Reshaping a nanobody against a bacterial DUF5615 protein

The starting design was a 122-residue nanobody directed at a bacterial DUF5615 domain-containing protein. Every structure and binding verdict here came from computation rather than experiment. Residues are numbered sequentially along each chain, not by an antibody scheme.

Target: MIKFLADENFNNQIVRGILRQNPDIDLVRVQDVNLSGFDDPTVLDWAAKQERIVLTHDVATMITFAYQRIQVGLSMPGLFEVSRRVPVGLAIEEIILIAECSLEGEWEGQVRFLPLR

Starting design: EVQLQASGGGFVQPGGSLRLSCAASGAISNIIAMGWFRQAPGKEREFVSAIKLLDGDTHYYADSVKGRFTISRDNSKNTVYLQMNSLRAEDTATYYCAWLVFVSRSTPYPYWGQGTQVTVSS

Structure prediction before any mutation:
């Protein structure tokens, strides 16, 4: 099963909703792993070493640094951006679907906005 | 093919000002964000400033440059600017512009410009 890291500012309502609906999903938050206040490259490096897909609302910097990792040949297990305009319920459904239906490694080097489509 | 051209770097004394610009050589649509990054010798590239274009222009700055740098853009020319005031020696770096665009409905992609050198020394 694929694993997630929620960025520090990621909506906690989405995190709680995911874990309430499927407690077997392996999702941790940046603040849960003592990465509060660390810059985006450090967070991305930690996620890569833990084989975790990053969940973020950040458009400007997190995505750019994710692509820098890919460009220099470093691992990037995946990054999903969720707009704050996306309803919480839809975000929960999309992330649970991805967690349940994806193969390990499927999202390596991928940066996508949710919902897919 | 779209290429970004950054310019406006140079040598300046501490406390001085420079204005960087970054222009596209071709048409770009579906722009998500335009921004500036910098890299000093022997250091990792770091974020400086960006404009997010979704829901109108939202301006972001790294803590180290807030209040000293101002990002702006020219809507008609696809050009982004960085006004750098109260420059300090630690601002010395190669400055890179990047434009983040949608290449499909859910897939963003960054275009990078070549760097322009900024040197702040007395």
């Amino acid at each position: 099963m694929i694993k997630f890291l929620a960025d520090e500012n990621f909506n906690n309502q989405i995190v709680r909703g995911i874990l309430r609906q499927n407690p077997d999903i392996d999702l941790v938050r940046v603040q849960d792993v003592n990465l509060s206040g660390f810059d985006d490259p450090t967070v991305l490096d930690w996620a890569a070493k833990q084989e975790r897909i990053v969940l973020t609302h950040d458009v400007a910097t997190m995505i750019t640094f994710a692509y820098q990792r890919i460009q220099v040949g470093l691992s990037m297990p995946g990054l999903f951006e969720v707009s704050r305009r996306v309803p919480v319920g839809l975000a929960i459904e999309e992330i649970i679907l991805i967690a349940e239906c994806s193969l390990e490694g499927e999202w390596e080097g991928q940066v996508r906005f949710l919902p897919l489509r | 093919e779209v290429q970004l051209q950054a310019s406006g770097g140079g040598f300046v004394q501490p406390g001085g000002s420079l204005r960087l610009s970054c222009a596209a050589s071709g048409a770009i649509s579906n722009i998500i964000a335009m921004g500036w990054f910098r890299q000093a010798p022997g250091k990792e590239r770091e974020f400086v400033s960006a404009i997010k274009l979704l829901d109108g222009d939202t301006h972001y700055y790294a803590d180290s440059v807030k209040g000293r740098f101002t990002i702006s853009r020219d809507n008609s020319k696809n050009t982004v600017y960085l006004q750098m005031n109260s420059l300090r020696a630690e601002d010395t770096a190669t400055y890179y512009c990047a434009w983040l665009v949608f290449v499909s409905r859910s897939t963003p992609y960054p275009y990078w410009g070549q760097g322009t050198q900024v040197t702040v020394s007395s």

The nanobody sat across a target helix and a neighboring strand. Its framework residues F37, F47 and W112 covered the target's T61, T64, F65 and Q68. In CDR3, L100, P108 and P110 lay against the helix at I63 and Y67, while F102, S106 and P108 gathered around F113 on the strand. From CDR1, I32 touched the target's V59 and F113. From CDR2, K52 also met V59, and D55 formed a salt bridge with the target's R85.

1. The first replacement was S106->T, in CDR3. The serine rested against the target's F113, and their backbones shared a hydrogen bond. The mutant was far superior by the score and became the running best. Threonine kept those contacts, added a hydrogen bond to the target's R112 and touched L116. Next door, the binder's R105 gained hydrogen bonds to the backbone of L116 and R117. Threonine favors an extended backbone, so it may have steadied the loop against the strand.

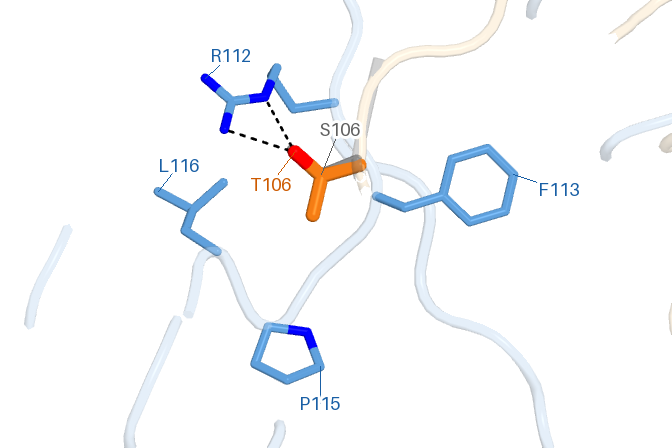
S106->T near the target's R112, F113, P115 and L116, with the old side chain gray, the new one orange and target residues blue. Each close-up shows one of several predicted models, with close polar atoms joined by dashes; the description keeps to bonds found in a majority of the models.

2. T107->D changed a CDR3 residue that only grazed the target's Y67, V111 and R112. The model rated this mutant much less likely to bind. Aspartate did form a salt bridge with R112, but the binder's P108 lost I63, and contact with Y67 shifted from Y109 to L100 and P108. An exposed charge pair may have been poor payment for disturbing the loop.

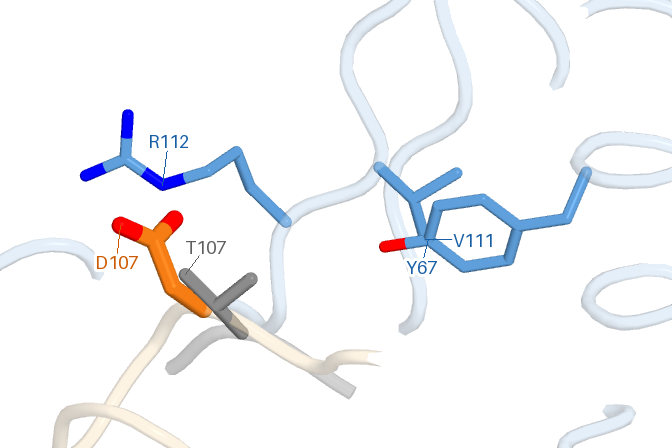
T107->D beside the target's Y67, V111 and R112.

3. This mutant combined D55->E, T107->D and P110->I. D55 had paired with the target's R85, T107 had brushed the edge of the site, and P110 had leaned on Y67. Together, the replacements were expected to hurt badly. E55 kept the salt bridge, D107 made one with R112, and I110 touched both T64 and Y67. However, the binder's T106 lost its hydrogen bond to R112 and its packing on F113, and P108 again left I63. T107->D was a plausible culprit, having fared poorly alone.

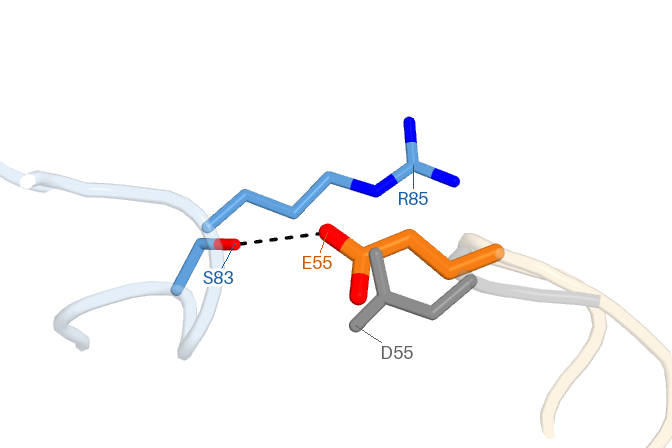
D55->E with the target's S83 and R85.

4. Next came R105->Y, at the CDR3 arginine that hydrogen-bonded to the backbone of the target's L116 and R117. A far weaker binder was predicted, and the model could not place it reliably. Arginine is long and flexible, with several hydrogen-bond donors, and a rigid tyrosine probably could not reproduce its hold on the target's tail.

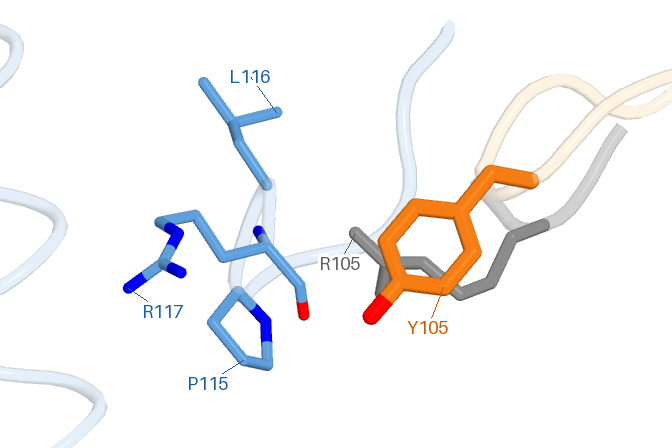
R105->Y near the target's P115, L116 and R117.

5. P110->I was tried by itself, exchanging the CDR3 proline that lay against the target's Y67. By the score, it was greatly inferior to the running best. No trustworthy pose emerged, so contacts could not explain the drop. Proline restricts the backbone, and with these particular neighbors the loop may have depended on that restraint.

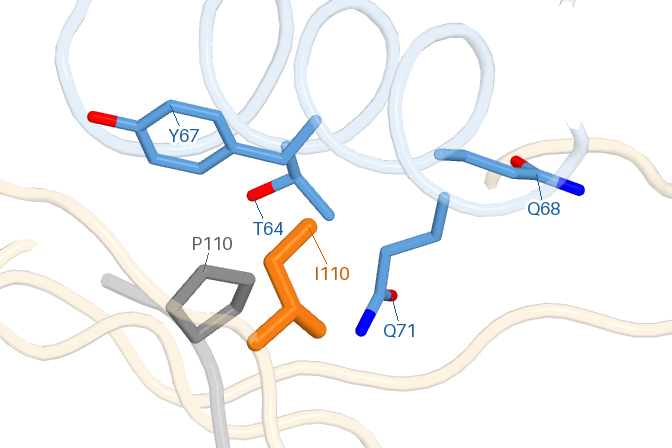
P110->I alongside the target's T64, Y67, Q68 and Q71.

6. T106->D altered the threonine that hydrogen-bonded to the target's R112 and F113 and rested on F113 and L116. This was expected to hurt. Aspartate kept the backbone bond to F113, formed a salt bridge with R112 and bonded to the backbone of R117, but no longer touched L116. The binder's R105 lost its backbone bonds and ended up near the like-charged R117. Dislodging that arginine probably cost more than the new bonds returned.

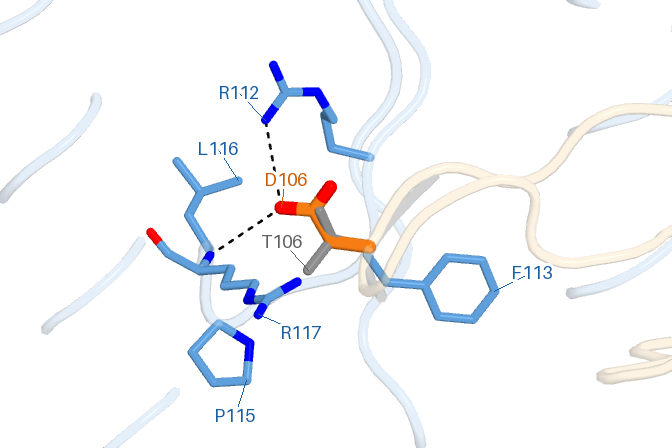
T106->D among the target's R112, F113, P115, L116 and R117.

7. L100->H replaced the CDR3 leucine that sat against the target's I63. The mutant was far less likely to bind, by the model, and had no dependable pose. A polar ring was presumably a poor partner for this hydrophobic part of the helix, where it would have shed water without an obvious hydrogen bond in return.

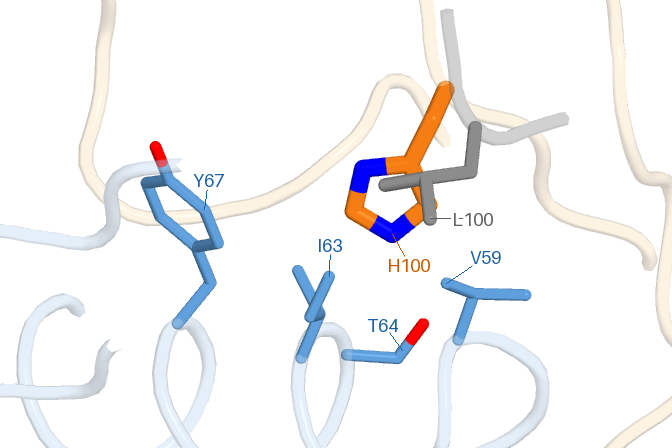
L100->H laid onto the earlier design's pose, with the target's V59, I63, T64 and Y67.

8. With P110->Y, an aromatic residue took the place of the proline against the target's Y67. The result was expected to be a much weaker binder, and its position on the target was uncertain. Tyrosine may have been too bulky for the space beside the helix, or the loop in this setting may again have missed its proline.

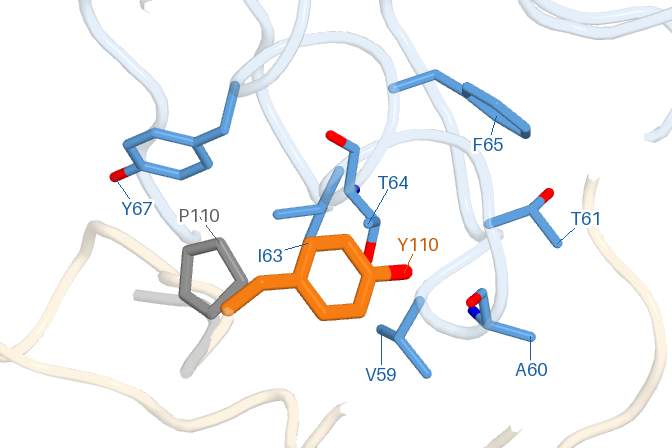
P110->Y laid onto the earlier design's pose, near target residues including I63, T64 and Y67.

9. Here D55->E and T107->D were joined by Y109->N. The old D55 paired with the target's R85, T107 made only glancing contact, and Y109, in CDR3, lay on Y67. The score put this mutant far below the running best. Without a credible pose, the loss could not be traced to any one replacement, although every mutant carrying D107 had now done badly.

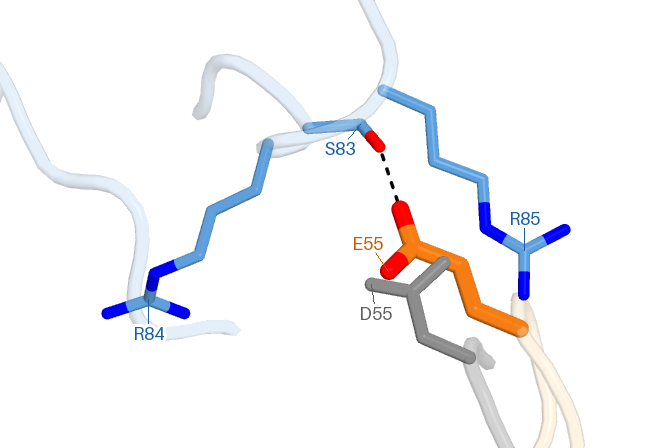
D55->E next to the target's S83, R84 and R85.

10. P108->H changed a CDR3 proline nestled among the target's I63, V111 and F113, with its backbone hydrogen-bonded to Y67. The model judged binding much less likely and settled on no convincing arrangement. Proline's compact, nonpolar ring seemed well matched to this meeting of helix and strand. Histidine probably crowded the spot while loosening the loop.

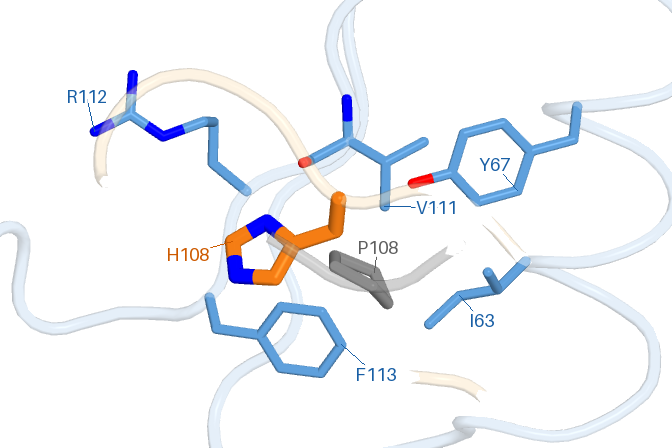
P108->H amid the target's I63, Y67, V111, R112 and F113.

11. This mutant carried K52->D, Y109->N and P110->I. K52 had touched the target's V59, while Y109 and P110 had both rested on Y67. It was superior by the score, and all three replacements passed into the running best. D52 still met V59, N109 hardly reached Y67, and I110 spanned T64 and Y67. The binder's L100 and P108 also closed onto Y67, while D55 lost its salt bridge with R85 and T106 its packing on F113. Since P110->I had done badly alone, its effect evidently depended on context. A smaller residue at 109 may have let the loop resettle, or removing a positive charge at 52 may have suited this arginine-bearing site, but neither change was tested separately.

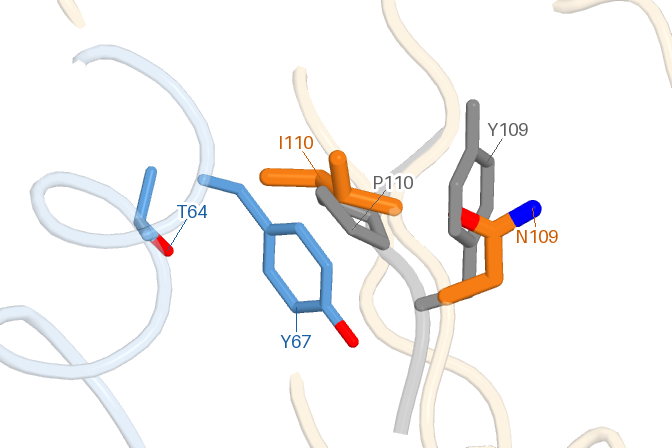
P110->I and Y109->N by the target's T64 and Y67.

12. M34->Q changed a CDR1 residue that had no consistent contact with the target. The replacement was expected to help and was kept in the running best. Glutamine made no lasting contact either, but the neighboring A33 now touched the target's V59. This position usually points into a nanobody's core, so any benefit was probably indirect, perhaps a small shift of CDR1.

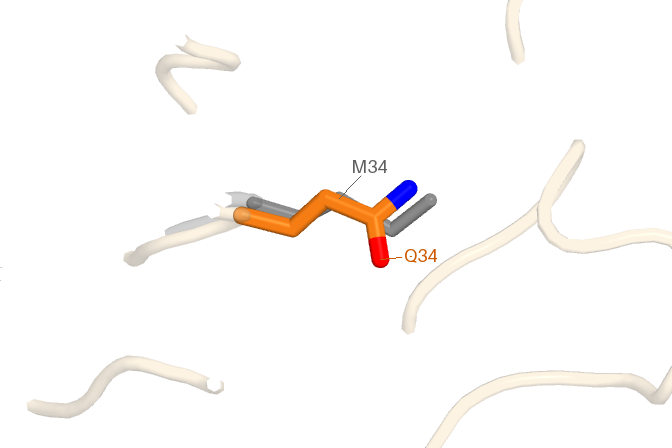
M34->Q, with no target residue close enough to be drawn.

13. I32->N exchanged the CDR1 isoleucine that lay against the target's V59 and F113. Predicted binding fell steeply, and the model found no reliable placement. Isoleucine had linked two hydrophobic side chains from different parts of the target, a job that a polar asparagine was unlikely to do.

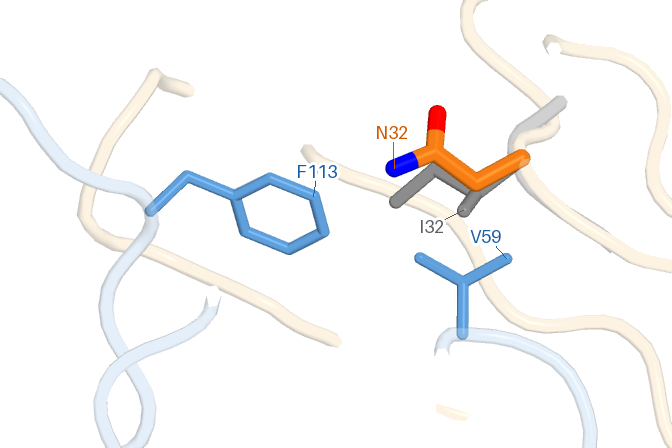
I32->N laid onto the earlier design's pose, with the target's V59 and F113.

14. F102->M swapped the CDR3 ring resting on the target's F113 for a flexible side chain. The score was essentially unchanged, and the running best kept its phenylalanine. Methionine still touched F113. Elsewhere, the binder's A33 moved from V59 to A60, and L100 took up contact with V59 as D52 let go. Hydrophobic bulk apparently mattered more here than an aromatic ring.

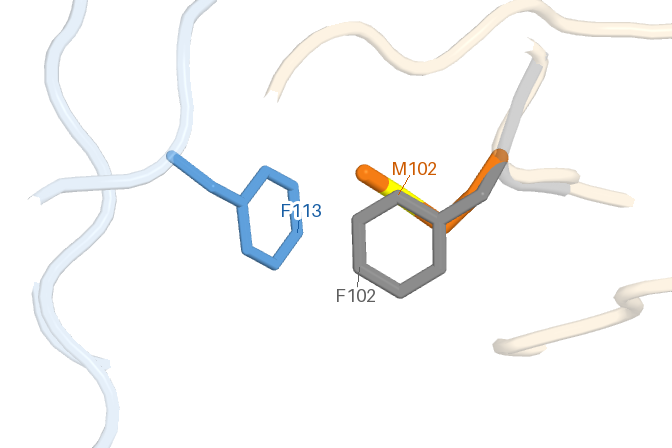
F102->M against the target's F113.

15. R105->G removed the side chain that by now hydrogen-bonded to the backbone of the target's P115, L116 and R117. This mutant was expected to be a far weaker binder. Glycine made no steady contact, and the binder's T106 lost L116, T107 lost its hydrogen bond to R112, and A33 left V59. The binder's L54 did reach F113. Together with the tyrosine result, this suggested that arginine anchored the whole stretch of loop.

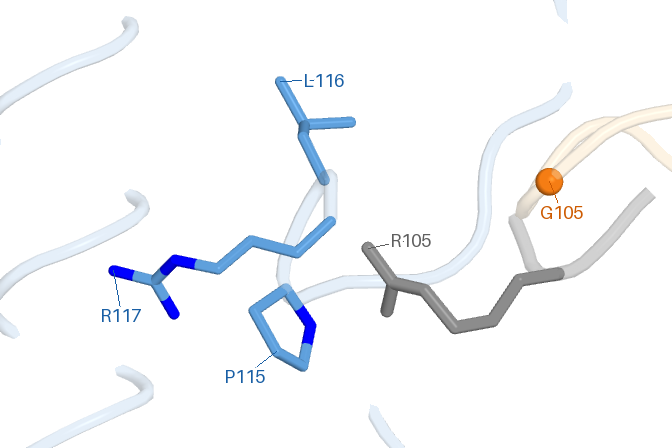
R105->G near the target's P115, L116 and R117.

16. L100->V shortened the leucine that now touched both I63 and Y67 on the target. By the model, binding was about as likely as before, so leucine stayed. Valine kept I63 but gave up Y67, and the binder's A33 gained contact with A60. Set beside the histidine result, this suggested that nonpolar contact with I63 mattered more than side-chain length.

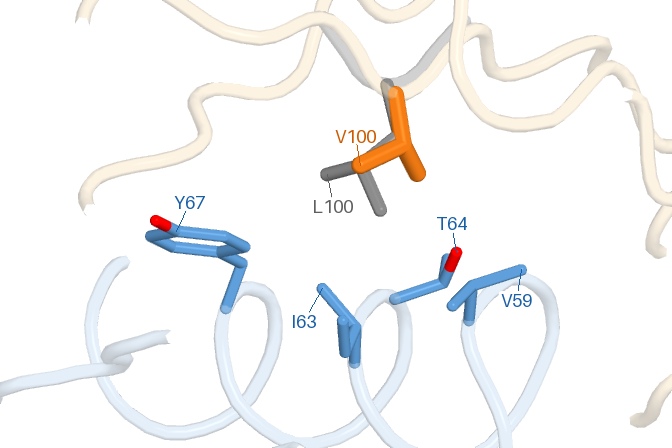
L100->V with the target's V59, I63, T64 and Y67.

17. N109->H changed an asparagine that only skimmed the target's Y67. It was expected neither to help nor to hurt, and the running best stood. Histidine was just as detached from Y67, so this position probably contributed little direct contact in the current loop.

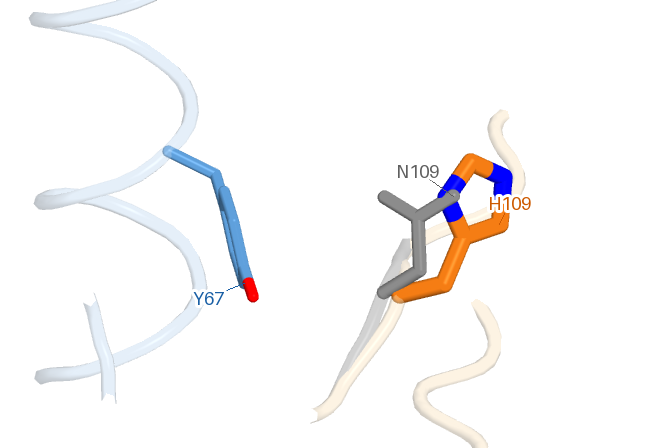
N109->H beside the target's Y67.

The best design overall was mutant 12, carrying M34->Q, K52->D, S106->T, Y109->N and P110->I. It was far superior to the start by the score, and its interface was predicted with confidence.

Final design: EVQLQASGGGFVQPGGSLRLSCAASGAISNIIAQGWFRQAPGKEREFVSAIDLLDGDTHYYADSVKGRFTISRDNSKNTVYLQMNSLRAEDTATYYCAWLVFVSRTTPNIYWGQGTQVTVSS

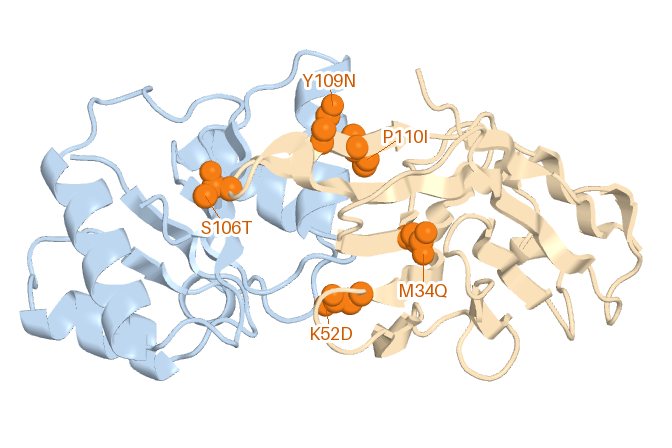
The final complex, with the target pale blue, the binder pale orange and side chains that differ from the start as orange spheres.

For this target, the predictions favored nonpolar cover over V59, I63, Y67 and F113. The binder supplied it with a hydrophobic I32, a compact P108, leucine or valine at 100, and phenylalanine or methionine at 102. Framework residues F37, R45, F47 and W112 covered the target from T61 to Q71, though they were never varied. Isoleucine at binder position 110 suited the target's T64 and Y67, but was favored only in the company of D52 and N109.

Along the target's strand and tail, the predictions favored hydrogen bonds: the binder's R105 reaching the backbone of P115 through R117, T106 pairing with the backbone of F113, and both T106 and T107 meeting R112. They argued against losing R105, putting polar residues at binder positions 32, 100 or 108, or placing tyrosine at 110. They also disfavored aspartate at 106 or 107, even though either could form a salt bridge with the target's R112.